# Designing a minibinder for the E2 binding domain-containing protein of Eptatretus burgeri

Target sequence: MVFNDADGLYTYTYEAEQKEDCAACSQIPQDLTFPSSAKLQHVLNHLMESSALQMKCPAITATIHGRNKTLYMQTVASIEERTRPNLTKTLTELGLSDGQELAVADVTSPQTLLFRLCLKSGA

Starting binder: SSKRDRIARKIERKLEEKFGSEKVKKFFKFLINKDGFALAAVNLTPEQKEILNEAFKIIEEVAKELDEEDIDPEEILEIIVELFRR

Structure prediction before any mutation:
């Protein structure tokens, strides 16, 4: 919706959650910190192994240059095969910059979780 | 582009030939109803996974036939989704 009408009423508000307008958009992204030399495999392992997350078969996506891109997922064989090579690439080789939001879902969650990459230069 | 649109319509028709139009329509409407492709992809039934895997396979086959190796299967899938959004 490009514009609100005062009657329909929903834009009557907006601020944190009301104006962002989708279920995932009501989340504040969780920060994930990695060196920029980290590989996507390291991000995947963190999502699965972190005691707070313990995600099962995560599907990792990002919006890059206005298009949604699947970085890795294993729940669909053809997509796993196409994205498996990404696991050994660094986050910067994949085009992920500091501040990049990731949208991640797993087989146990009813909704998408939002993360924000905090990348540190490896020197 | 109109080229990507023609490819998308060809893929959609090939899927309907294999699975039947009702199953294909139901599958793409499922994709529309989820909040994002990641969430949809982790909630697929085995039959829906088969349809999606076949779609990617057909997209790759058509891309080779047309010598269009720069085709992004996810882009084609999004165009097909738009055919069903109405």
């Amino acid at each position: 919706m490009v514009f609100n009408d005062a009657d329909g009423l929903y834009t009557y508000t907006y601020e944190a959650e009301q104006k962002e307008d989708c279920a995932a958009c009501s989340q504040i992204p969780q920060d994930l910190t990695f060196p920029s030399s980290a590989k996507l495999q390291h991000v995947l392992n963190h999502l699965m192994e972190s005691s707070a997350l313990q995600m099962k078969c995560p599907a990792i996506t990002a919006t890059i240059h206005g298009r949604n891109k699947t970085l890795y997922m294993q729940t669909v064989a053809s997509i796993e095969e196409r994205t498996r090579p990404n696991l050994t690439k660094t986050l910067t080789e994949l085009g992920l910059s500091d501040g990049q939001e990731l949208a991640v879902a797993d087989v146990t969650s009813p909704q998408t979780l939002l993360f924000r990459l905090c990348l540190k230069s490896g020197a | 582009s109109s080229k990507r649109d023609r490819i998308a319509r060809k893929i959609e028709r090939k899927l309907e030939e294999k699975f039947g139009s009702e199953k294909v329509k139901k599958f793409f409407k499922f994709l529309i109803n989820k909040d994002g492709f990641a969430l949809a992809a982790v909630n697929l039934t085995p039959e829906q996974k088969e349809i999606l895997n076949e779609a990617f396979k057909i997209i790759e086959e058509v891309a080779k036939e047309l010598d269009e190796e720069d085709i992004d299967p996810e882009e084609i899938l999004e165009i097909i989704v738009e055919l069903f959004r109405r």

Every structure and outcome here is a computer prediction, with nothing measured in a lab.

## Step 1: F37L + K49Y + E75Q

Problem: The starting binder is the current lead. How does it fare with F37L + K49Y + E75Q in helices 3, 4 and 5?

Solution: It ranks lower. The smaller Leu37 loses Phe37's packing on target Met73 and Ile79. Tyr49 trades a hydrogen bond to target Thr75's backbone for packing on Val76, Gln75 leaves target Arg67, and the binder shifts. The lead stays.

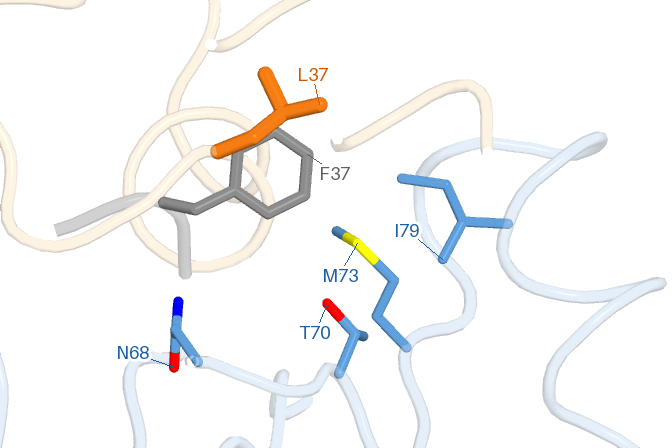
F37L near target Met73 and Ile79, with the old side chain gray, the new one orange and target residues blue. Dashes in these pictures mark polar contacts in a single prediction; the text follows the consensus of the predictions, so the two can differ.

## Step 2: D35E + L39A + E74A

Problem: What happens with D35E in a loop, L39A in helix 3 and E74A in helix 5?

Solution: Predicted binding is greatly reduced, and no reliable pose emerges. In the lead, Asp35's backbone bonds to target Thr112, Leu39 rests on target Ala105, Pro110 and Gln111, and Glu74 hydrogen-bonds to target Thr70. The alanines probably strip away both packing and polar anchoring.

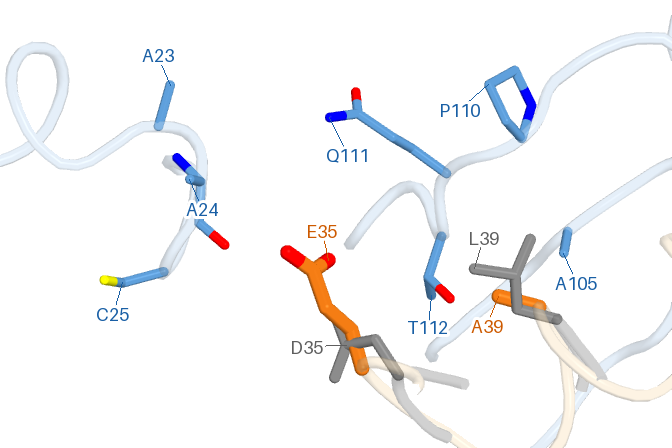
L39A and D35E near target Ala105, Pro110, Gln111 and Thr112.

## Step 3: A41S + F56M + E74D

Problem: How does A41S + F56M + E74D, spanning helices 3 to 5, compare?

Solution: The variant ranks worse. Ser41 preserves Ala41's contacts with target Met73 and Thr75, but Met56 lacks Phe56's contact with target Arg82. The shorter Asp74 still bonds to target Thr70 without packing on it. The pose moves, and thinner packing may explain the decline.

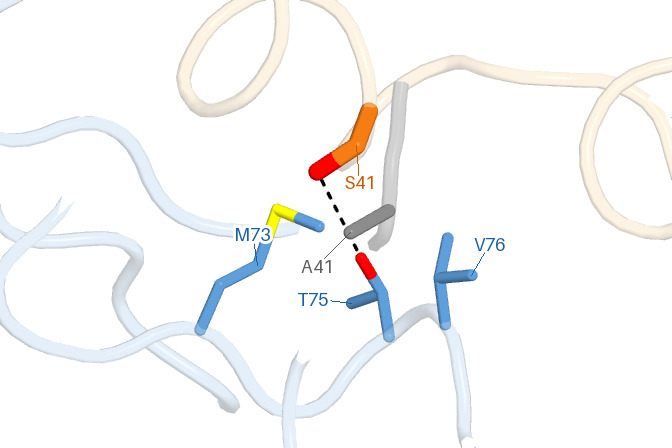
A41S beside target Met73, Thr75 and Val76.

## Step 4: F37M + E75D + E78D

Problem: What does F37M in helix 3 do alongside E75D + E78D in helix 5?

Solution: Computed binding goes down sharply, leaving the binder's placement uncertain. Met37 replaces the ring that lay on target Met73 and Ile79. The aspartates keep their charge but may be too short near target Arg67, which Glu75 contacted and Glu78 grazed.

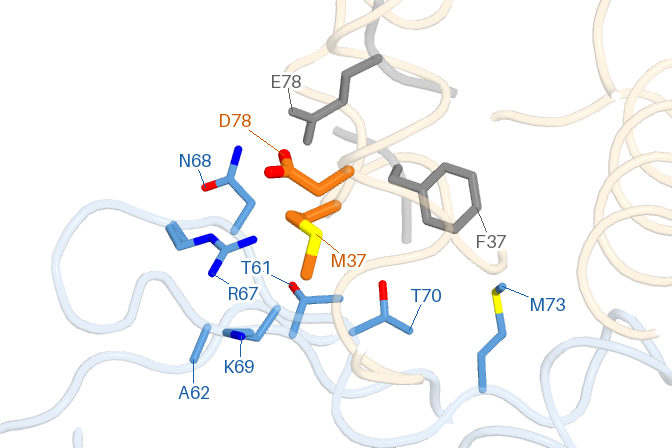
F37M and E78D near target Arg67, Asn68 and Met73.

## Step 5: P46K + D72E + E74A

Problem: What follows from P46K in helix 4, D72E in a loop and E74A?

Solution: Predicted affinity is much lower, with no dependable pose. Pro46 had no lasting target contact. Lengthening Asp72 may disturb its salt bridges to target Arg67 and Lys69, while Ala74 has no side-chain group to bond with target Thr70.

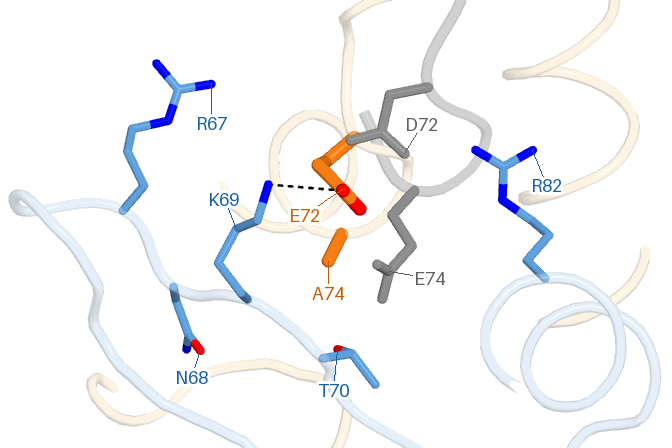
D72E and E74A near target Arg67, Lys69 and Thr70.

## Step 6: D72T + E74K + E78Y

Problem: How does replacing three acids around helix 5 through D72T + E74K + E78Y turn out?

Solution: The design ranks far lower and cannot be docked with confidence. Neutral Thr72 cannot form Asp72's salt bridges, and Lys74 adds positive charge near target Arg67 and Lys69. This basic patch probably prefers acidic partners.

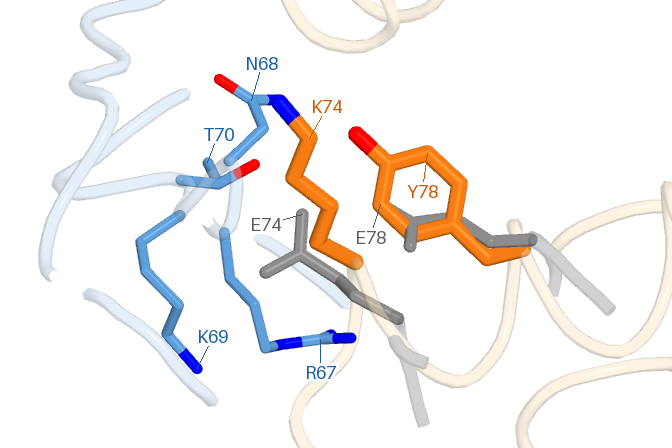
E74K and E78Y, laid onto the earlier design's pose, near target Arg67, Asn68, Lys69 and Thr70.

## Step 7: L44M + F56T + E60I

Problem: What is the effect of L44M in a loop with F56T + E60I in helix 4?

Solution: Predicted binding is reduced. Phe56 spanned target Ser78, Ile79 and Arg82, whereas the small Thr56 reaches only Ser78. Positions 44 and 60 go from marginal contact to nothing steady. Binder Arg4 also approaches target Arg67, a potentially repulsive pairing.

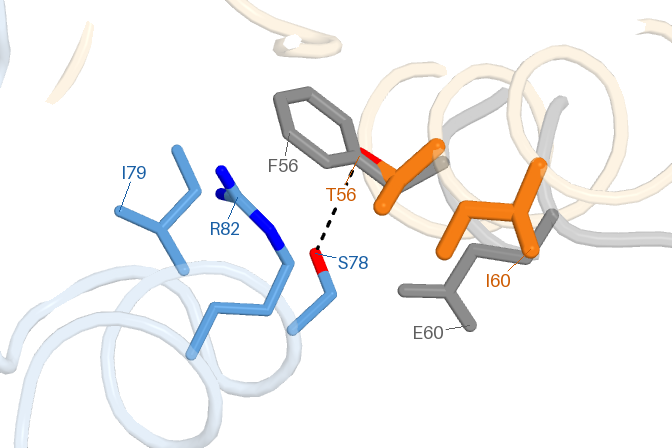
F56T and E60I near target Ser78, Ile79 and Arg82.

## Step 8: L39K + E60Q + E74D

Problem: Where does L39K + E60Q + E74D, in helices 3 to 5, rank?

Solution: It ranks far worse, and its pose is unresolved. Lys39 brings charge to the spot where leucine covered target Ala105 and Pro110, plausibly a poor match. Asp74 shortens the partner of target Thr70, while Glu60 had only brushed target Arg82.

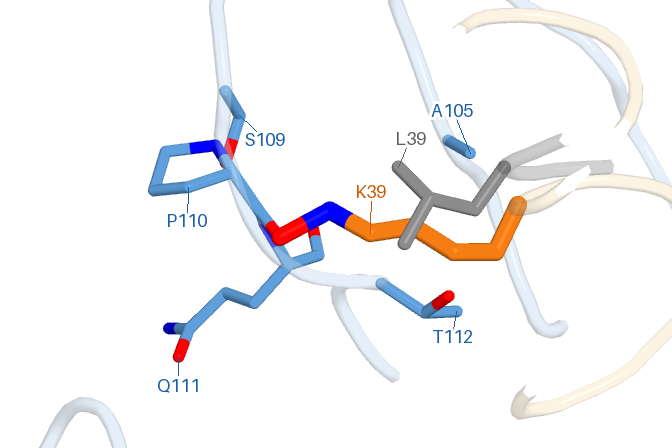
L39K near target Ala105, Pro110 and Gln111.

## Step 9: A38P + E75V + E78P

Problem: What comes of A38P in helix 3 and E75V + E78P in helix 5?

Solution: Computed binding drops steeply. Pro38 gains contact with target Thr70, but Val75 loses target Arg67, Pro78 makes no steady contact, and the binder moves. Proline lacks the backbone NH that helices use for hydrogen bonding, so both helices may be strained.

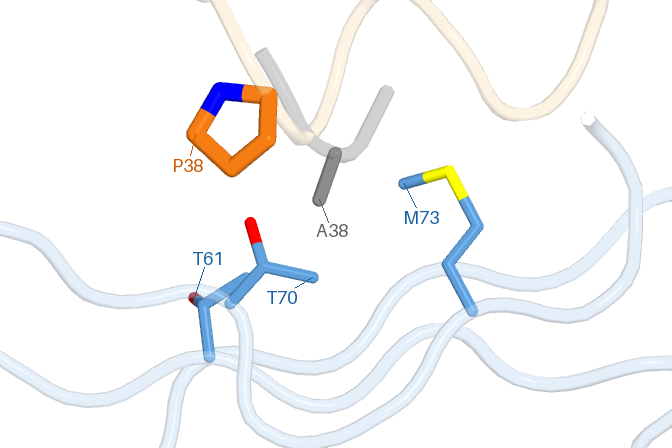
A38P near target Thr61, Thr70 and Met73, with the old binder laid onto the new pose.

## Step 10: F37L + V42G + N53F

Problem: How do F37L + V42G in helix 3 and N53F in helix 4 affect the design?

Solution: Predicted affinity is far lower, without a trustworthy pose. Gly42 removes the side chain that sat on target Ala105, Asp106 and Val107. Phe53 cannot reproduce Asn53's side-chain hydrogen bonds to target Ser78, and position 37 loses its ring. Any of these could contribute.

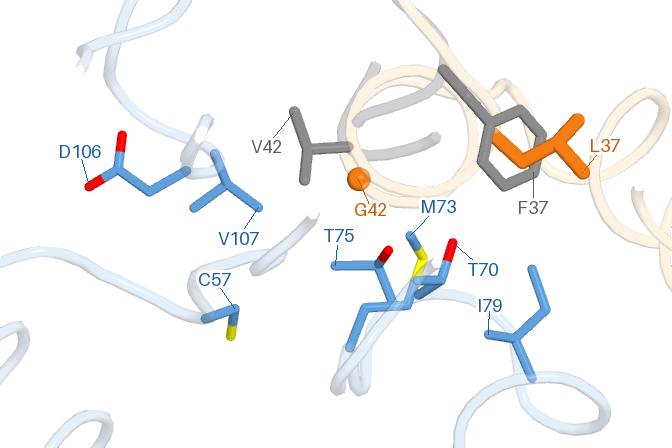
V42G and F37L, laid onto the earlier design's pose, near target Met73, Ile79, Asp106 and Val107.

## Step 11: A38Q + N43H + E60I

Problem: What do A38Q + N43H in helix 3 and E60I in helix 4 do?

Solution: The variant ranks far higher and becomes the current lead. Ala38 hardly met the target, but the longer Gln38 packs on target Thr61 and Asn68 and bonds to Asn68's backbone. His43, replacing an unengaged asparagine, bonds to the backbone of target Asp106 and Ser109 and leans on Val107. Ile60, like Glu60, only skims target Arg82.

The pose shifts, bringing Leu39 onto target Thr61, Ala103 and Val104, while Phe37 leaves target Met73 and Ile79. The new backbone bonds plausibly drive the gain, though no mutation is tested alone.

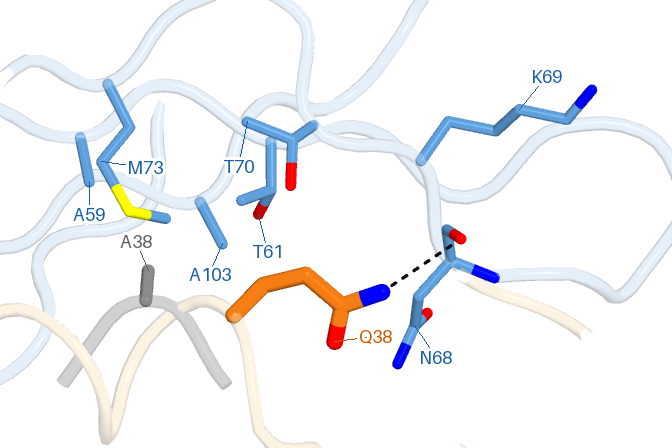
A38Q near target Thr61, Asn68 and Thr70.

## Step 12: E12L + D35P + N53D

Problem: How does this lead respond to E12L in helix 1, D35P in a loop and N53D in helix 4?

Solution: Predicted binding is improved, so all three mutations carry forward into a new lead. Asp53 keeps Asn53's packing on target Val76 and hydrogen bonds to Ser78. Neither Leu12 nor Pro35 steadily touches the target. Gln38 adds a bond to target Asn68 but leaves Thr61, and Leu39 leaves target Ala105. These contacts do not clearly explain the gain.

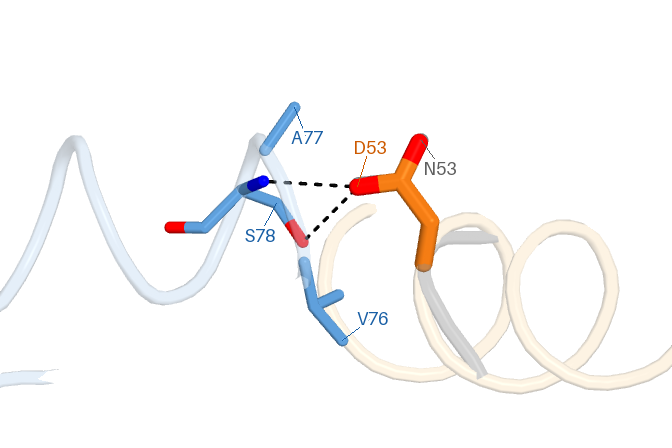
N53D beside target Val76, Ala77 and Ser78, with the old binder laid onto the new pose.

## Step 13: K25I + L39T + E74Q

Problem: What results from K25I in helix 2 with L39T + E74Q?

Solution: The design ranks much worse than the current lead. Leu39 covered target Thr61, Ala103, Val104 and Thr112, but the smaller Thr39 only grazes the surface. Gln74 keeps a bond to target Thr70 and adds one to Asn68's backbone, yet loses Glu74's packing and its bond to Thr70's backbone. Position 25 stays out of contact. The binder shifts, and Gln38 releases target Asn68.

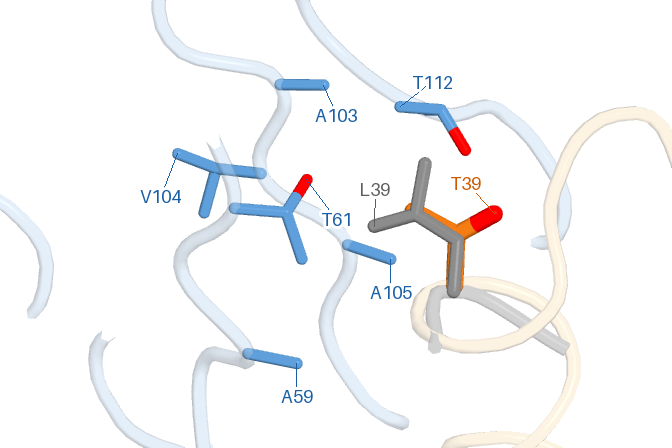
L39T near target Thr61, Ala103, Val104 and Thr112.

## Step 14: K34G + L39E + K49M

Problem: How does K34G in a loop fare with L39E in helix 3 and K49M in helix 4?

Solution: Computed binding goes down a long way. Glu39 bonds to target Thr112 and touches Ala105, but gives up Thr61, Ala103 and Val104, a largely nonpolar surface that probably suits leucine better. Positions 34 and 49 have little or no contact before or after. His43 also loses its bond to target Asp106.

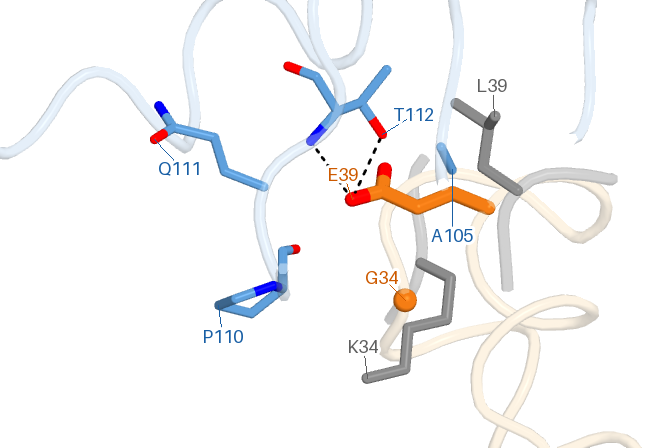
L39E and K34G near target Ala105 and Thr112, with the old binder laid onto the new pose.

## Step 15: N33S + K34S + E74A

Problem: What happens when N33S + K34S, at the end of helix 2, join E74A?

Solution: Predicted affinity is much lower. Asn33 only brushed target Tyr14, and neither serine holds a contact. Ala74 loses all of Glu74's interactions with target Lys69 and Thr70, the pose changes, and Gln38 detaches from target Asn68.

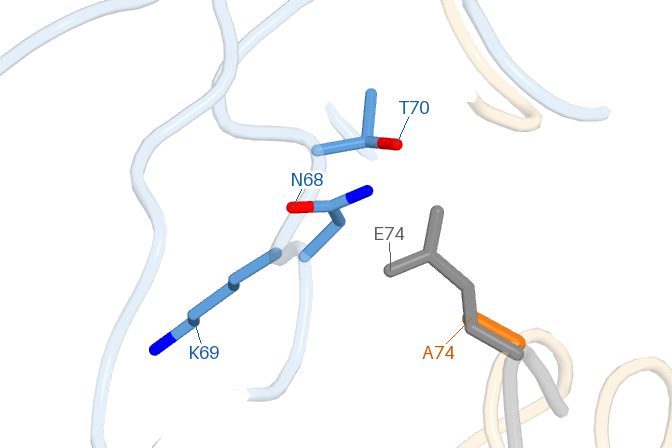
E74A near target Asn68, Lys69 and Thr70.

## Step 16: K29D + K34S + E74A

Problem: What if K29D in helix 2 accompanies K34S + E74A instead?

Solution: This variant also ranks far lower, and the lead stays. Positions 29 and 34 have no steady target contact either way. Again Ala74 loses target Lys69 and Thr70, the binder shifts, and Gln38 leaves target Asn68. Losing Glu74 is the likeliest cause, although both variants also share K34S.

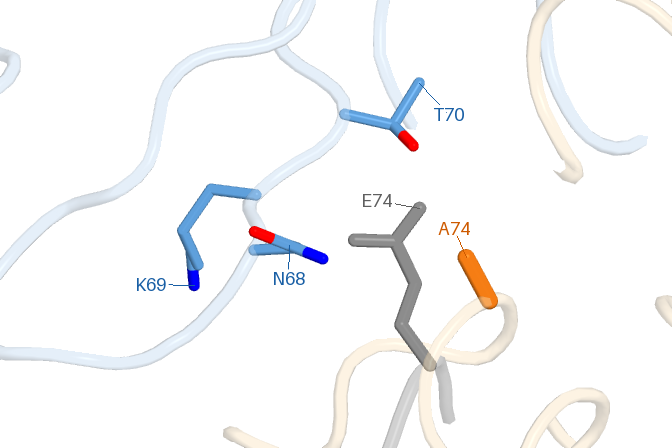
E74A beside target Asn68, Lys69 and Thr70.

## The final design

The best design comes from step 12. It carries E12L + D35P + A38Q + N43H + N53D + E60I and ranks far higher than the start, with a confidently predicted interface.

Final binder: SSKRDRIARKILRKLEEKFGSEKVKKFFKFLINKPGFQLAAVHLTPEQKEILDEAFKIIIEVAKELDEEDIDPEEILEIIVELFRR

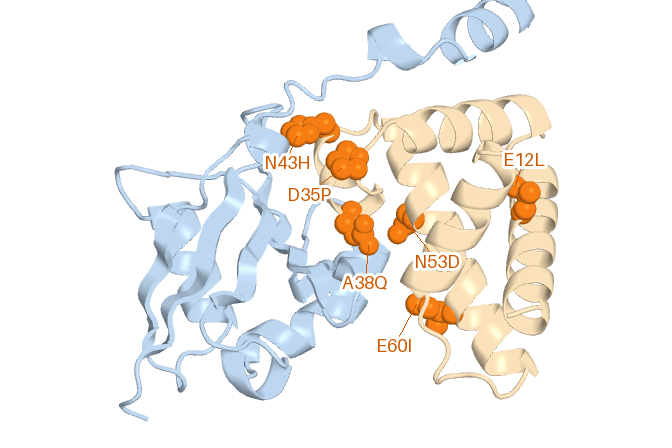
The final complex, with the target pale blue, the binder pale orange and side chains that differ from the start as orange spheres.

## What this target wants

On binder helix 3, the predictions favor a nonpolar center flanked by hydrogen-bonding side chains. Leu39 covers target Thr61, Ala103, Val104 and Thr112, Val42 rests on target Ala105 to Val107, and Ala41 meets target Met73 and Thr75. On either side, Gln38 bonds to target Asn68, and His43 to the backbone of target Asp106 and Ser109.

On helix 4, they favor hydrophobic Leu52 against target Val76 and Ile79, a short polar residue such as Asp53 at target Ser78, and aromatic Phe56 reaching target Ile79 and Arg82.

Around helix 5, they favor acids. Asp72 pairs with target Lys69 and Glu75 with target Arg67, while Glu74 both packs on and bonds to target Thr70.

The predictions argue against small or charged residues at binder position 39, replacing Phe37, Phe56 or Glu74, removing charge opposite the basic patch, and prolines at helical positions 38 and 78. Because mutations always come in threes, each single-position preference remains an inference.